Substitutions in a minibinder against a Bowmanella RidA family protein

The surface this binder covered, on a RidA family protein from Bowmanella, was built from loops, short stretches of helix and a little strand, with aromatic and aliphatic side chains lying among several acidic ones. The binder was a 69-residue design with three helices. All structures here were generated by a model, and the effects on binding were predicted from those interfaces rather than measured.

Target sequence: MLKWLVASLFCITLGVGECQSAPNAQVIERKHYAPFEQEIGFSMVSRVGDQLYLSGIVGAGGDVAAQLQSCYQTIGEILADYGTDTRAIIRETIYTLDMEALKKAQDLRKTFFTHGSYPSATWVQVERLYSEELLIEVEVQVLLAEKGEN

Starting binder: SEKLIFFRLLQNAMPILEPNGGFSEEAYDRMLESLEDMAENVDPEDREEVLKLIAALEAIREKSREKNQ

The predicted pose of the binder on its target:
Amino acid sequence: MLKWLVASLFCITLGVGECQSAPNAQVIERKHYAPFEQEIGFSMVSRVGDQLYLSGIVGAGGDVAAQLQSCYQTIGEILADYGTDTRAIIRETIYTLDMEALKKAQDLRKTFFTHGSYPSATWVQVERLYSEELLIEVEVQVLLAEKGEN
Amino acid sequence: SEKLIFFRLLQNAMPILEPNGGFSEEAYDRMLESLEDMAENVDPEDREEVLKLIAALEAIREKSREKNQ
Repeated sequence: MLKWLVASLFCITLGVGECQSAPNAQVIERKHYAPFEQEIGFSMVSRVGDQLYLSGIVGAGGDVAAQLQSCYQTIGEILADYGTDTRAIIRETIYTLDMEALKKAQDLRKTFFTHGSYPSATWVQVERLYSEELLIEVEVQVLLAEKGEN
Repeated sequence: SEKLIFFRLLQNAMPILEPNGGFSEEAYDRMLESLEDMAENVDPEDREEVLKLIAALEAIREKSREKNQ
């Protein structure tokens, strides 16, 4: 009976009992590329360790395919700013006003992913995006490679 | 580069920004200064797009000023 009480106290006194409370050095690093992000109240990128969370990206163009290409052009440039490419995208969510148009654009979409490294994906049709001109919005999460990998 | 990403984001968001208007004068100044610098430094084939964006942003700024008086 006494042996179990001593073991519990021993763990607490060595500080090992706070293994789950070991300092988590992860902080949220935010990156902005345009002044309107701060004025509207969002960050284009939030980074926690090796994970990037991008705000939804909208695109220019008159139809779903054109806006999709514009979205991935912008996403690709942000990924390059972090030293990576679309292979690092682990999650893709596409919001569209026109799912049939998105389905027709899937061959185009595939061309954005190097070596066929497709992310976990959700595609959903919605009634409205921020503005009437918007037909599509793309949200991605990214996992950066660890430095020093062989 | 960060300037290219800013350009793309603003270009893509231009239709959105018109309905919302009301950025600070300082934000407009910074955005226009960055675009004007870009226009001086891009190849001629890309300059027309940058100039179109400058004109669109100036129009939004003027609309915002008229609304706010």

At the start, the binder's first helix ran from target K31 and Y33, past F36 and V58, to Y130 and L134. The following loop and second helix lay against target P35, E39 and I40. A script chose the substitutions, all in the binder, and each variant was compared with the working design, meaning the best one up to that point.

Variant 1. A27T changed a second-helix alanine that only grazed target P35 and E39. The predicted effect on binding was favorable, and this became the working design. The threonine rested against P35 and hydrogen-bonded to E39, while binder R8 gained a hydrogen bond to target Q73. Threonine probably suited the spot because it offers both a methyl for a proline ring and a hydroxyl for a carboxylate.

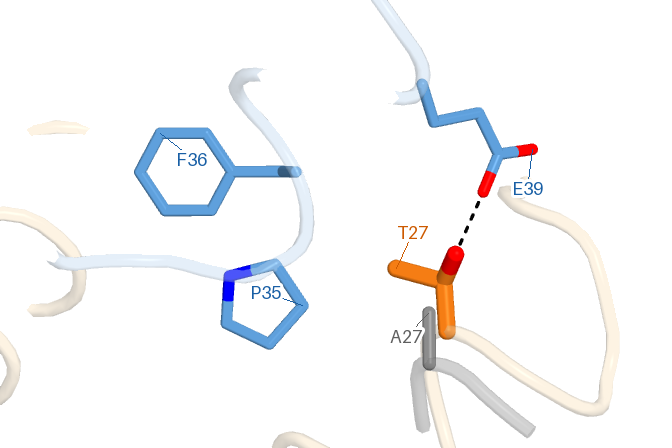
A27T beside target P35, F36 and E39, with the old side chain in gray, the new one in orange and target residues in blue. Each close-up shows one of several predicted models, with close polar atoms joined by dashes; only those that persist from model to model count as bonds in the text.

Variant 2. L10I+M31A altered a leucine lying on target F36 and a methionine touching both P35 and F36. This binder was a weaker predicted hit than the working design and was dropped. I10 still reached F36, but A31 hardly met P35. Losing the methionine's nonpolar cover seems the likelier cost, though the two substitutions were not separated.

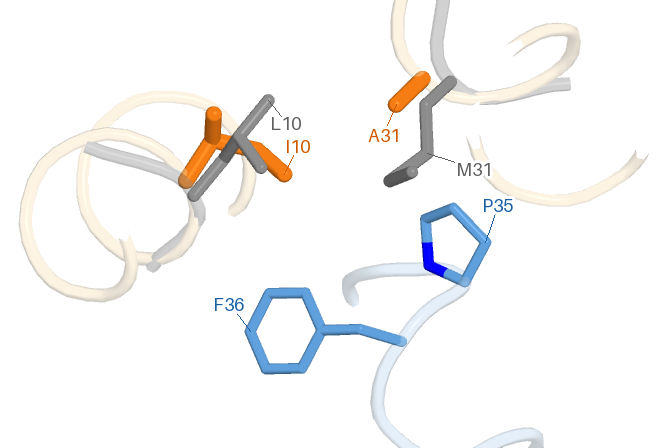
M31A and L10I near target P35 and F36.

Variant 3. F6L+R8S+N12F changed the first helix. F6 had touched target Y33, A34 and P35, and R8 had hydrogen-bonded to Q73. N12 had hydrogen-bonded to target S70, T74 and the backbone of V58 and A60. Predicted affinity diminished, so the working design stayed. L6 kept only A34, S8 bonded to E77, and F12 lay against G59, A60, S70 and Q73. A phenyl ring cannot replace an amide's hydrogen bonds, which may have mattered, as may the smaller footprint at position 6.

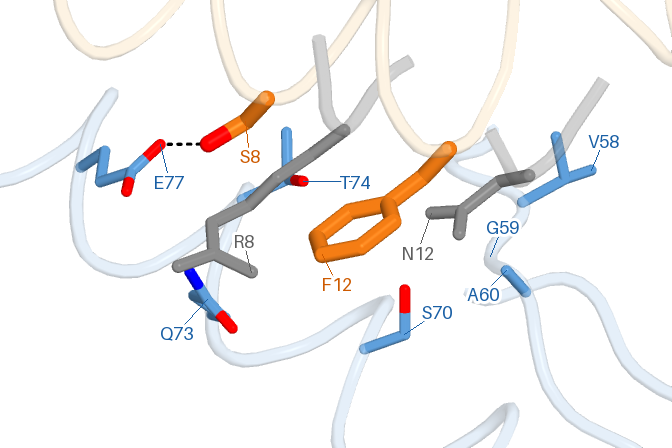
N12F and R8S among target V58, G59, A60, S70, Q73, T74 and E77.

Variant 4. L17Y+P19K+N20E reworked the end of the first helix. L17 had no consistent partner in the working design, P19 brushed target S131, and N20 leaned on Y130. The computed effect was favorable for binding, and all three were carried forward. Y17 reached target I40 and K19 formed salt bridges with E132 and E133, while E20 only skimmed Y130. A longer aromatic side chain and a positive charge beside glutamates are both plausible gains, but neither can be credited alone.

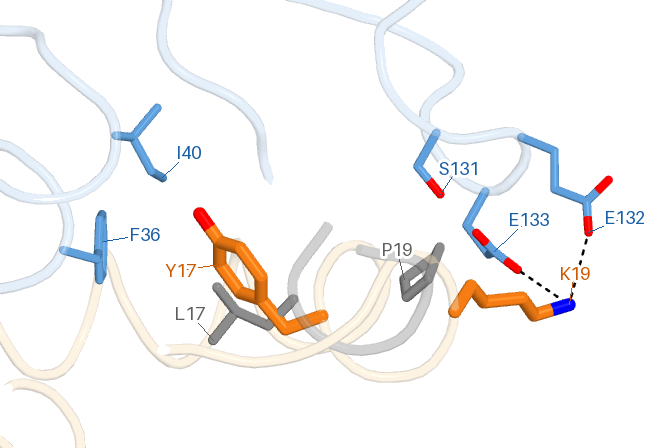
P19K and L17Y with target F36, I40, S131, E132 and E133.

Variant 5. K19S+E20D+F23L replaced the lysine paired with target E132 and E133, the glutamate near Y130, and a loop phenylalanine set against F36, E39 and I40. The result was predicted to be a weaker hit and was not kept. S19 made only glancing contact with target S131, D20 hydrogen-bonded to Y130, and L23 retained the phenylalanine's partners. The vanished salt bridges were the most obvious suspect.

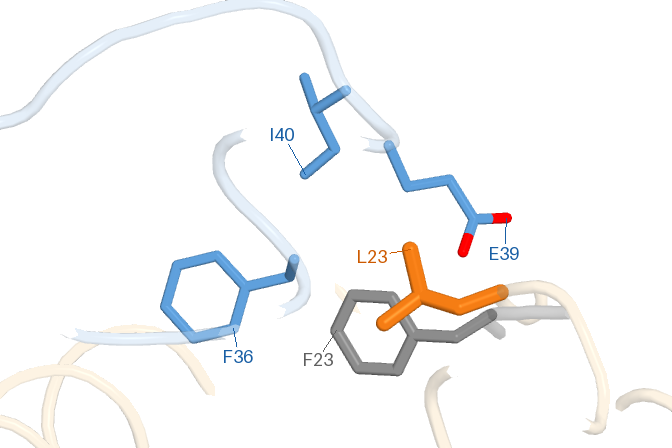
F23L against target F36, E39 and I40.

Variant 6. R8L+K52E replaced an arginine that touched target T74 and formed a salt bridge with E77, along with a third-helix lysine away from the interface. Modelled affinity improved, and both entered the working design. L8 lay along target Q73 and E77, binder L9 and M14 gained contact with F36, and E52 found no partner. Leucine may have fitted the nonpolar stems of those side chains well enough to outweigh the lost salt bridge, although an indirect contribution from K52E cannot be excluded.

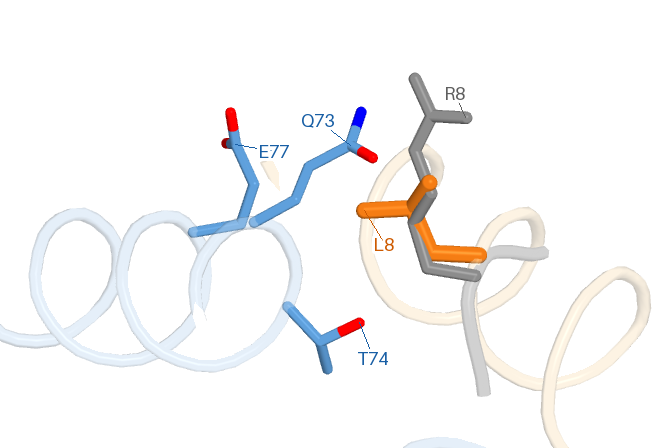
R8L beside target Q73, T74 and E77.

Variant 7. A13M+D46M put methionines in place of an alanine just within reach of target F36 and V58 and a third-helix aspartate with no target partner. The predicted effect was unfavorable, and neither was retained. M13 met F36, but binder L9 and M14 lost it, and M46 stayed out of contact. The larger residue may simply have traded one contact for others, or the distant substitution may have been responsible.

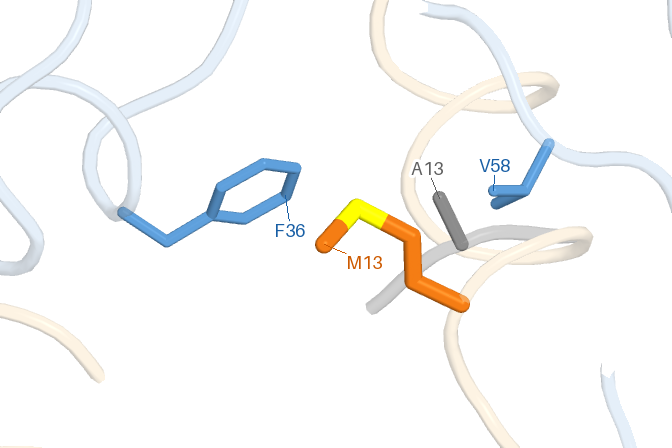
A13M near target F36 and V58.

Variant 8. M38Y changed a second-helix residue that had no regular contact with the target. This binder came out as a weaker predicted hit, leaving the working design in place. The tyrosine did not engage the target either, and binder F6 regained target Y33. The contacts did not explain the decline.

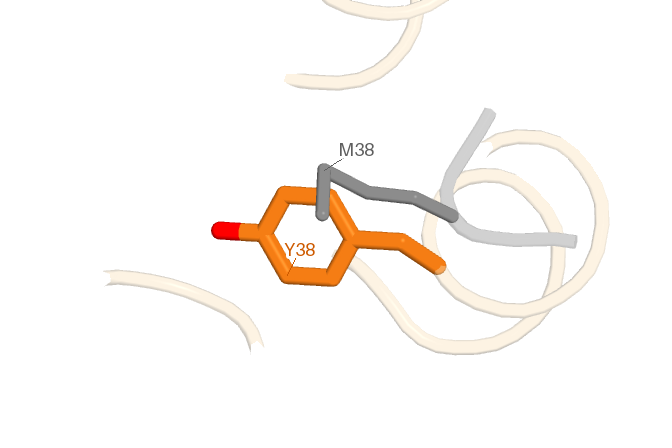
M38Y, with no target residue close enough to be drawn.

Variant 9. L4K+F23L changed a leucine resting on target E77 and the phenylalanine against F36, E39 and I40. Predicted affinity was about the same, so the working design was unchanged. K4 added a salt bridge to E77, while L23 held F36 and I40 but not E39. An exposed salt bridge often gains little over hydration of the separate charges, though opposing effects could also have cancelled.

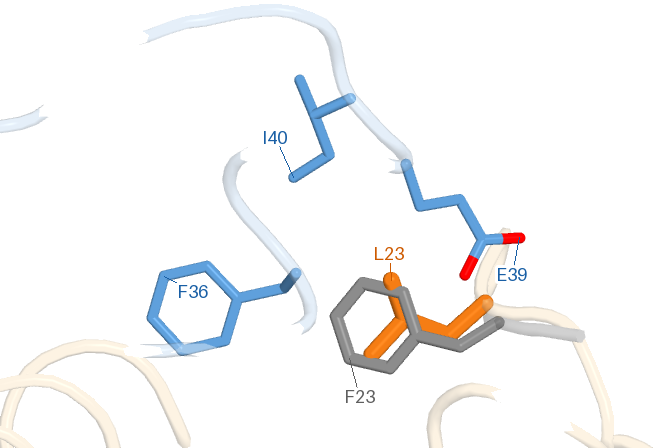
F23L next to target F36, E39 and I40.

Variant 10. A13M+I16V enlarged the alanine near target F36 and V58 and shortened an isoleucine that contacted E133 and L134. The pair was computed to be roughly neutral for binding and was not adopted. This time M13 reached target M44, I57 and V58, and V16 touched Y130 and L134, while binder E20 lost its hold on S131. There seemed to be room for methionine at position 13, but neither variant containing it showed a net benefit.

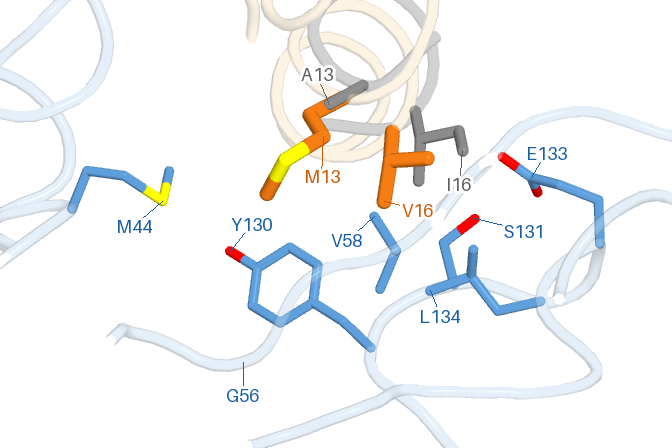
I16V and A13M with target M44, G56, V58, Y130, S131, E133 and L134.

Variant 11. I16V+E20D+R30K made three conservative substitutions. I16 had touched target E133 and L134, E20 had lain against Y130 and hydrogen-bonded to S131, and R30 had rested on P35. The binder was a weaker predicted hit than the working design and was set aside. V16 contacted Y130, S131 and L134, and K30 kept P35, but D20 scarcely reached Y130. Since I16V had been tolerated in variant 10, the lost S131 bond or the change at position 30 looked more suspect, although variant 10 had also lost that bond without a net penalty.

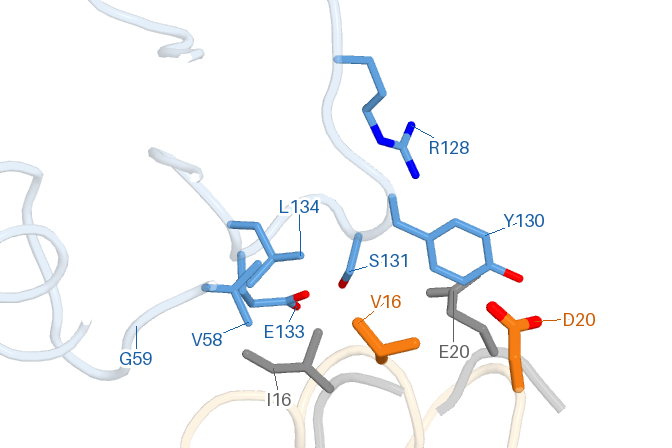
I16V and E20D with target V58, G59, R128, Y130, S131, E133 and L134.

Variant 12. N12Y+I16F+Y17V moved aromatic bulk along the first helix. N12 had touched target A60 and hydrogen-bonded to S70, and I16 had met E133 and L134. In the working design Y17 now spanned target F36, I40, F42, V58 and Y130. Predicted affinity fell sharply, and the variant was discarded. Y12 touched V58 and F16 lay among V58, Y130, S131 and L134, while V17 had no lasting contact. The new rings apparently could not make up for vacating the tyrosine's site and losing the S70 bond.

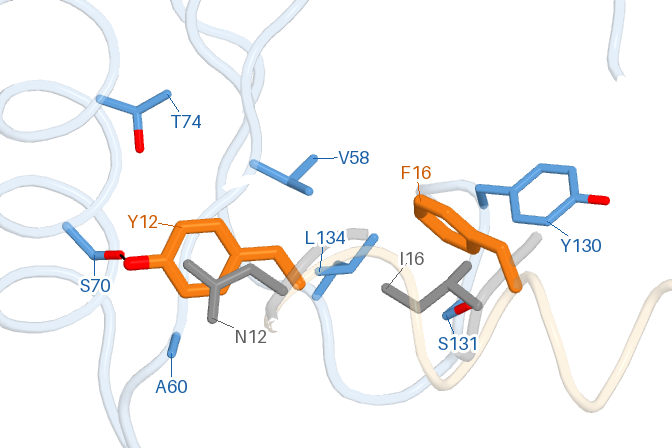
I16F and N12Y with target V58, A60, S70, T74, Y130, S131 and L134, the old binder laid onto the new pose.

Variant 13. L4I+I5M+L9Q altered the start of the first helix. L4 had touched target E77, I5 had sat among Y33, E77, I78 and D81, and L9 had contacted Y33, F36 and M44. The predicted effect was strongly unfavorable, and none was kept. I4 retained E77, and M5 exchanged D81 for T74. Q9 hydrogen-bonded to target E37 and stayed against F36 and M44, but lost Y33. Placing an amide in that hydrophobic cluster was probably costly, though it was never tested alone.

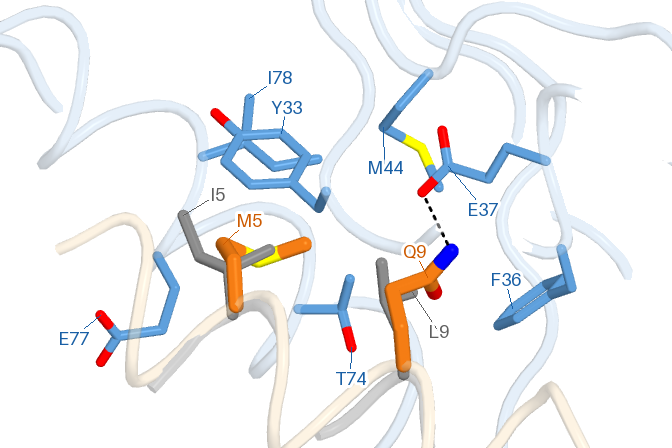
L9Q and I5M among target Y33, F36, E37, M44, T74, E77 and I78.

Variant 14. R30A truncated the second-helix arginine resting on target P35. The model made this a weaker hit, so the arginine stayed. Alanine still touched P35, but binder L8 lost target E77 and binder E20 lost S131. Those distant changes hint that R30 helped to seat the binder, although the local contacts gave no clear reason.

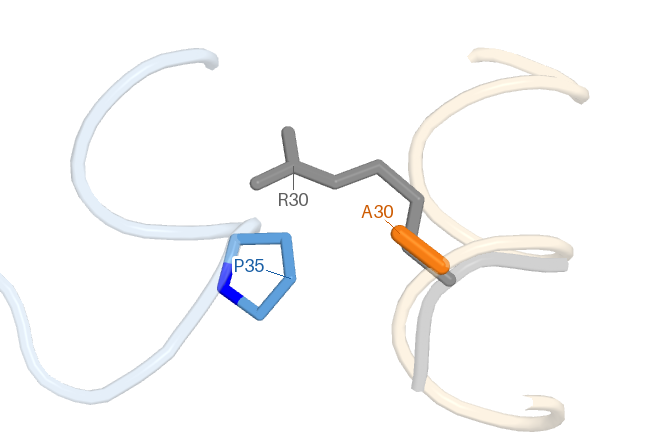
R30A beside target P35.

Variant 15. Y17D+K19N replaced the tyrosine among target F36, I40, F42, V58 and Y130 and the lysine paired with E133. Computed affinity was greatly diminished, and the variant was dropped. The model could not place this binder reliably, so no new contacts could be assigned. A short, charged aspartate would be a poor match for that aromatic and aliphatic site, and asparagine could not supply the salt bridge.

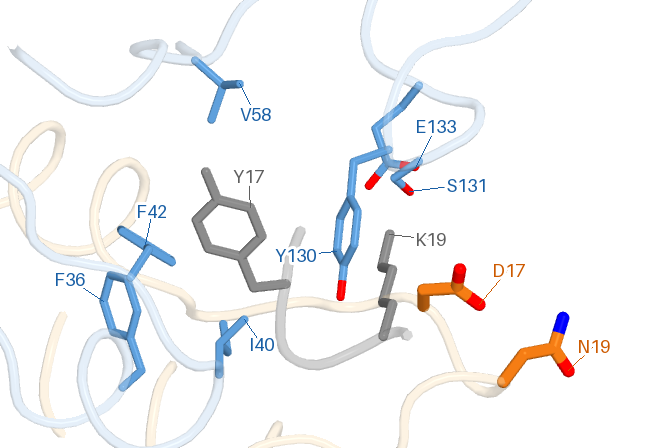
Y17D and K19N laid onto the earlier design's pose, with target F36, I40, F42, V58, Y130, S131 and E133.

Variant 16. N12G+F23L removed the side chain that touched target A60 and bonded to S70, and again changed the phenylalanine against F36, E39 and I40. The modelled effect was unfavorable for binding, and the working design stood. G12 made only marginal contact with A60, while L23 kept the same partners. With F23L tolerated in variant 9, glycine was the likelier cause, since it gave up the hydrogen bond and tends to destabilize helices.

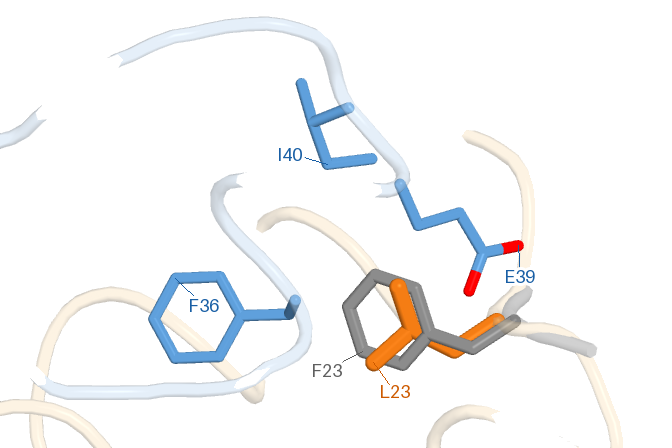
F23L alongside target F36, E39 and I40.

Variant 17. K19R+E20Q changed the lysine paired with target E133 and the glutamate that touched Y130 and bonded to S131. This binder was a weaker predicted hit and was not taken forward. R19 formed salt bridges with both E132 and E133, whereas Q20 kept only Y130, and binder L9 and M14 lost target F36. The extra charge pairing apparently did not offset what was lost elsewhere.

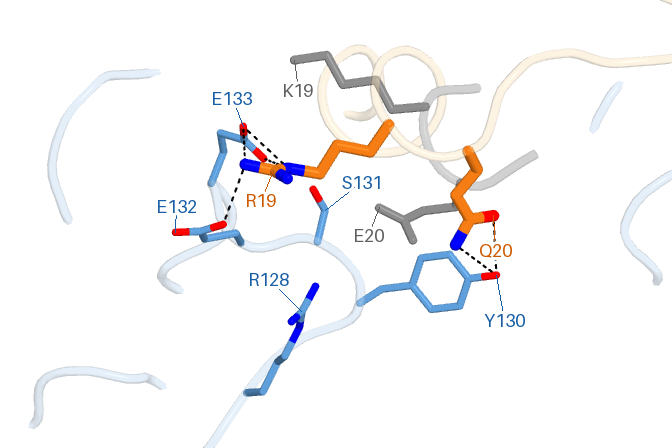
K19R and E20Q with target R128, Y130, S131, E132 and E133.

Variant 18. I16V+F23L trimmed the isoleucine on target E133 and L134 and the phenylalanine on F36, E39 and I40. Affinity was predicted to be roughly retained, and the working design was not replaced. V16 touched S131 and L134, L23 preserved the phenylalanine's contacts, and binder M31 picked up F36. Both positions seemed to accept a somewhat smaller hydrophobic residue.

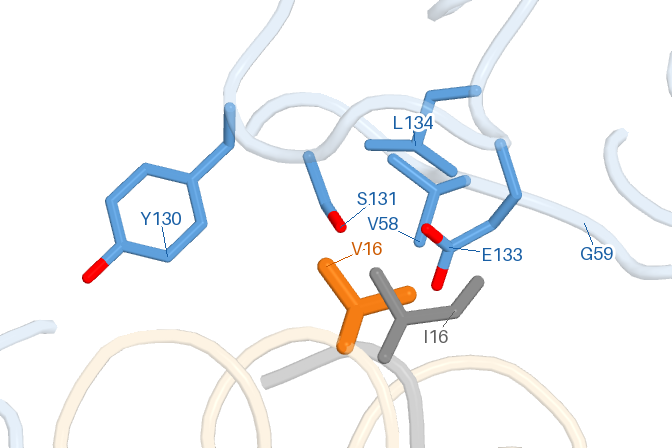
I16V with target V58, G59, Y130, S131, E133 and L134.

The best design overall was variant 6, which carried R8L+L17Y+P19K+N20E+A27T+K52E. It was predicted to bind far better than the starting binder, with a confidently modelled interface.

Final binder: SEKLIFFLLLQNAMPIYEKEGGFSEETYDRMLESLEDMAENVDPEDREEVLELIAALEAIREKSREKNQ

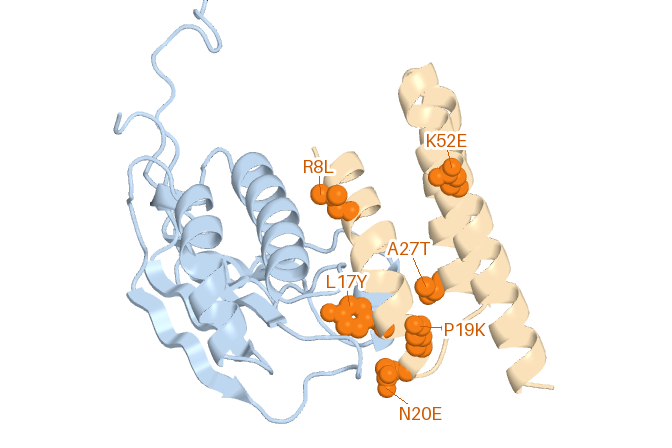
The whole final complex, with the target in pale blue, the binder in pale orange and side chains that differ from the start as orange spheres.

For this target, the predictions favored a helix presenting hydrophobic side chains around target F36. Binder I5 and L9 covered the region of target Y33, M44 and I78, binder L10 and M14 lay on F36, and binder Y17 bridged F36, I40, F42, V58 and Y130. The largest predicted losses all involved replacing L9 or Y17, always alongside other substitutions. That argues for a nonpolar residue at binder position 9 and a large aromatic at 17. Leucine suited position 8, while 16 and 23 tolerated smaller hydrophobic residues.

Around that core, the predictions favored a few well-placed polar groups: binder N12 bonding to target S70, binder T27 to target E39, binder K19 pairing with target E133, and binder E20 reaching target S131. The clearest single-substitution evidence supported threonine at binder position 27 and keeping R30 and M38. The things to avoid appeared to be polar residues in the hydrophobic core, aromatics or glycine at position 12, and truncating the side chains over target P35. Extra salt bridges to this acidic surface did not reliably improve predicted binding.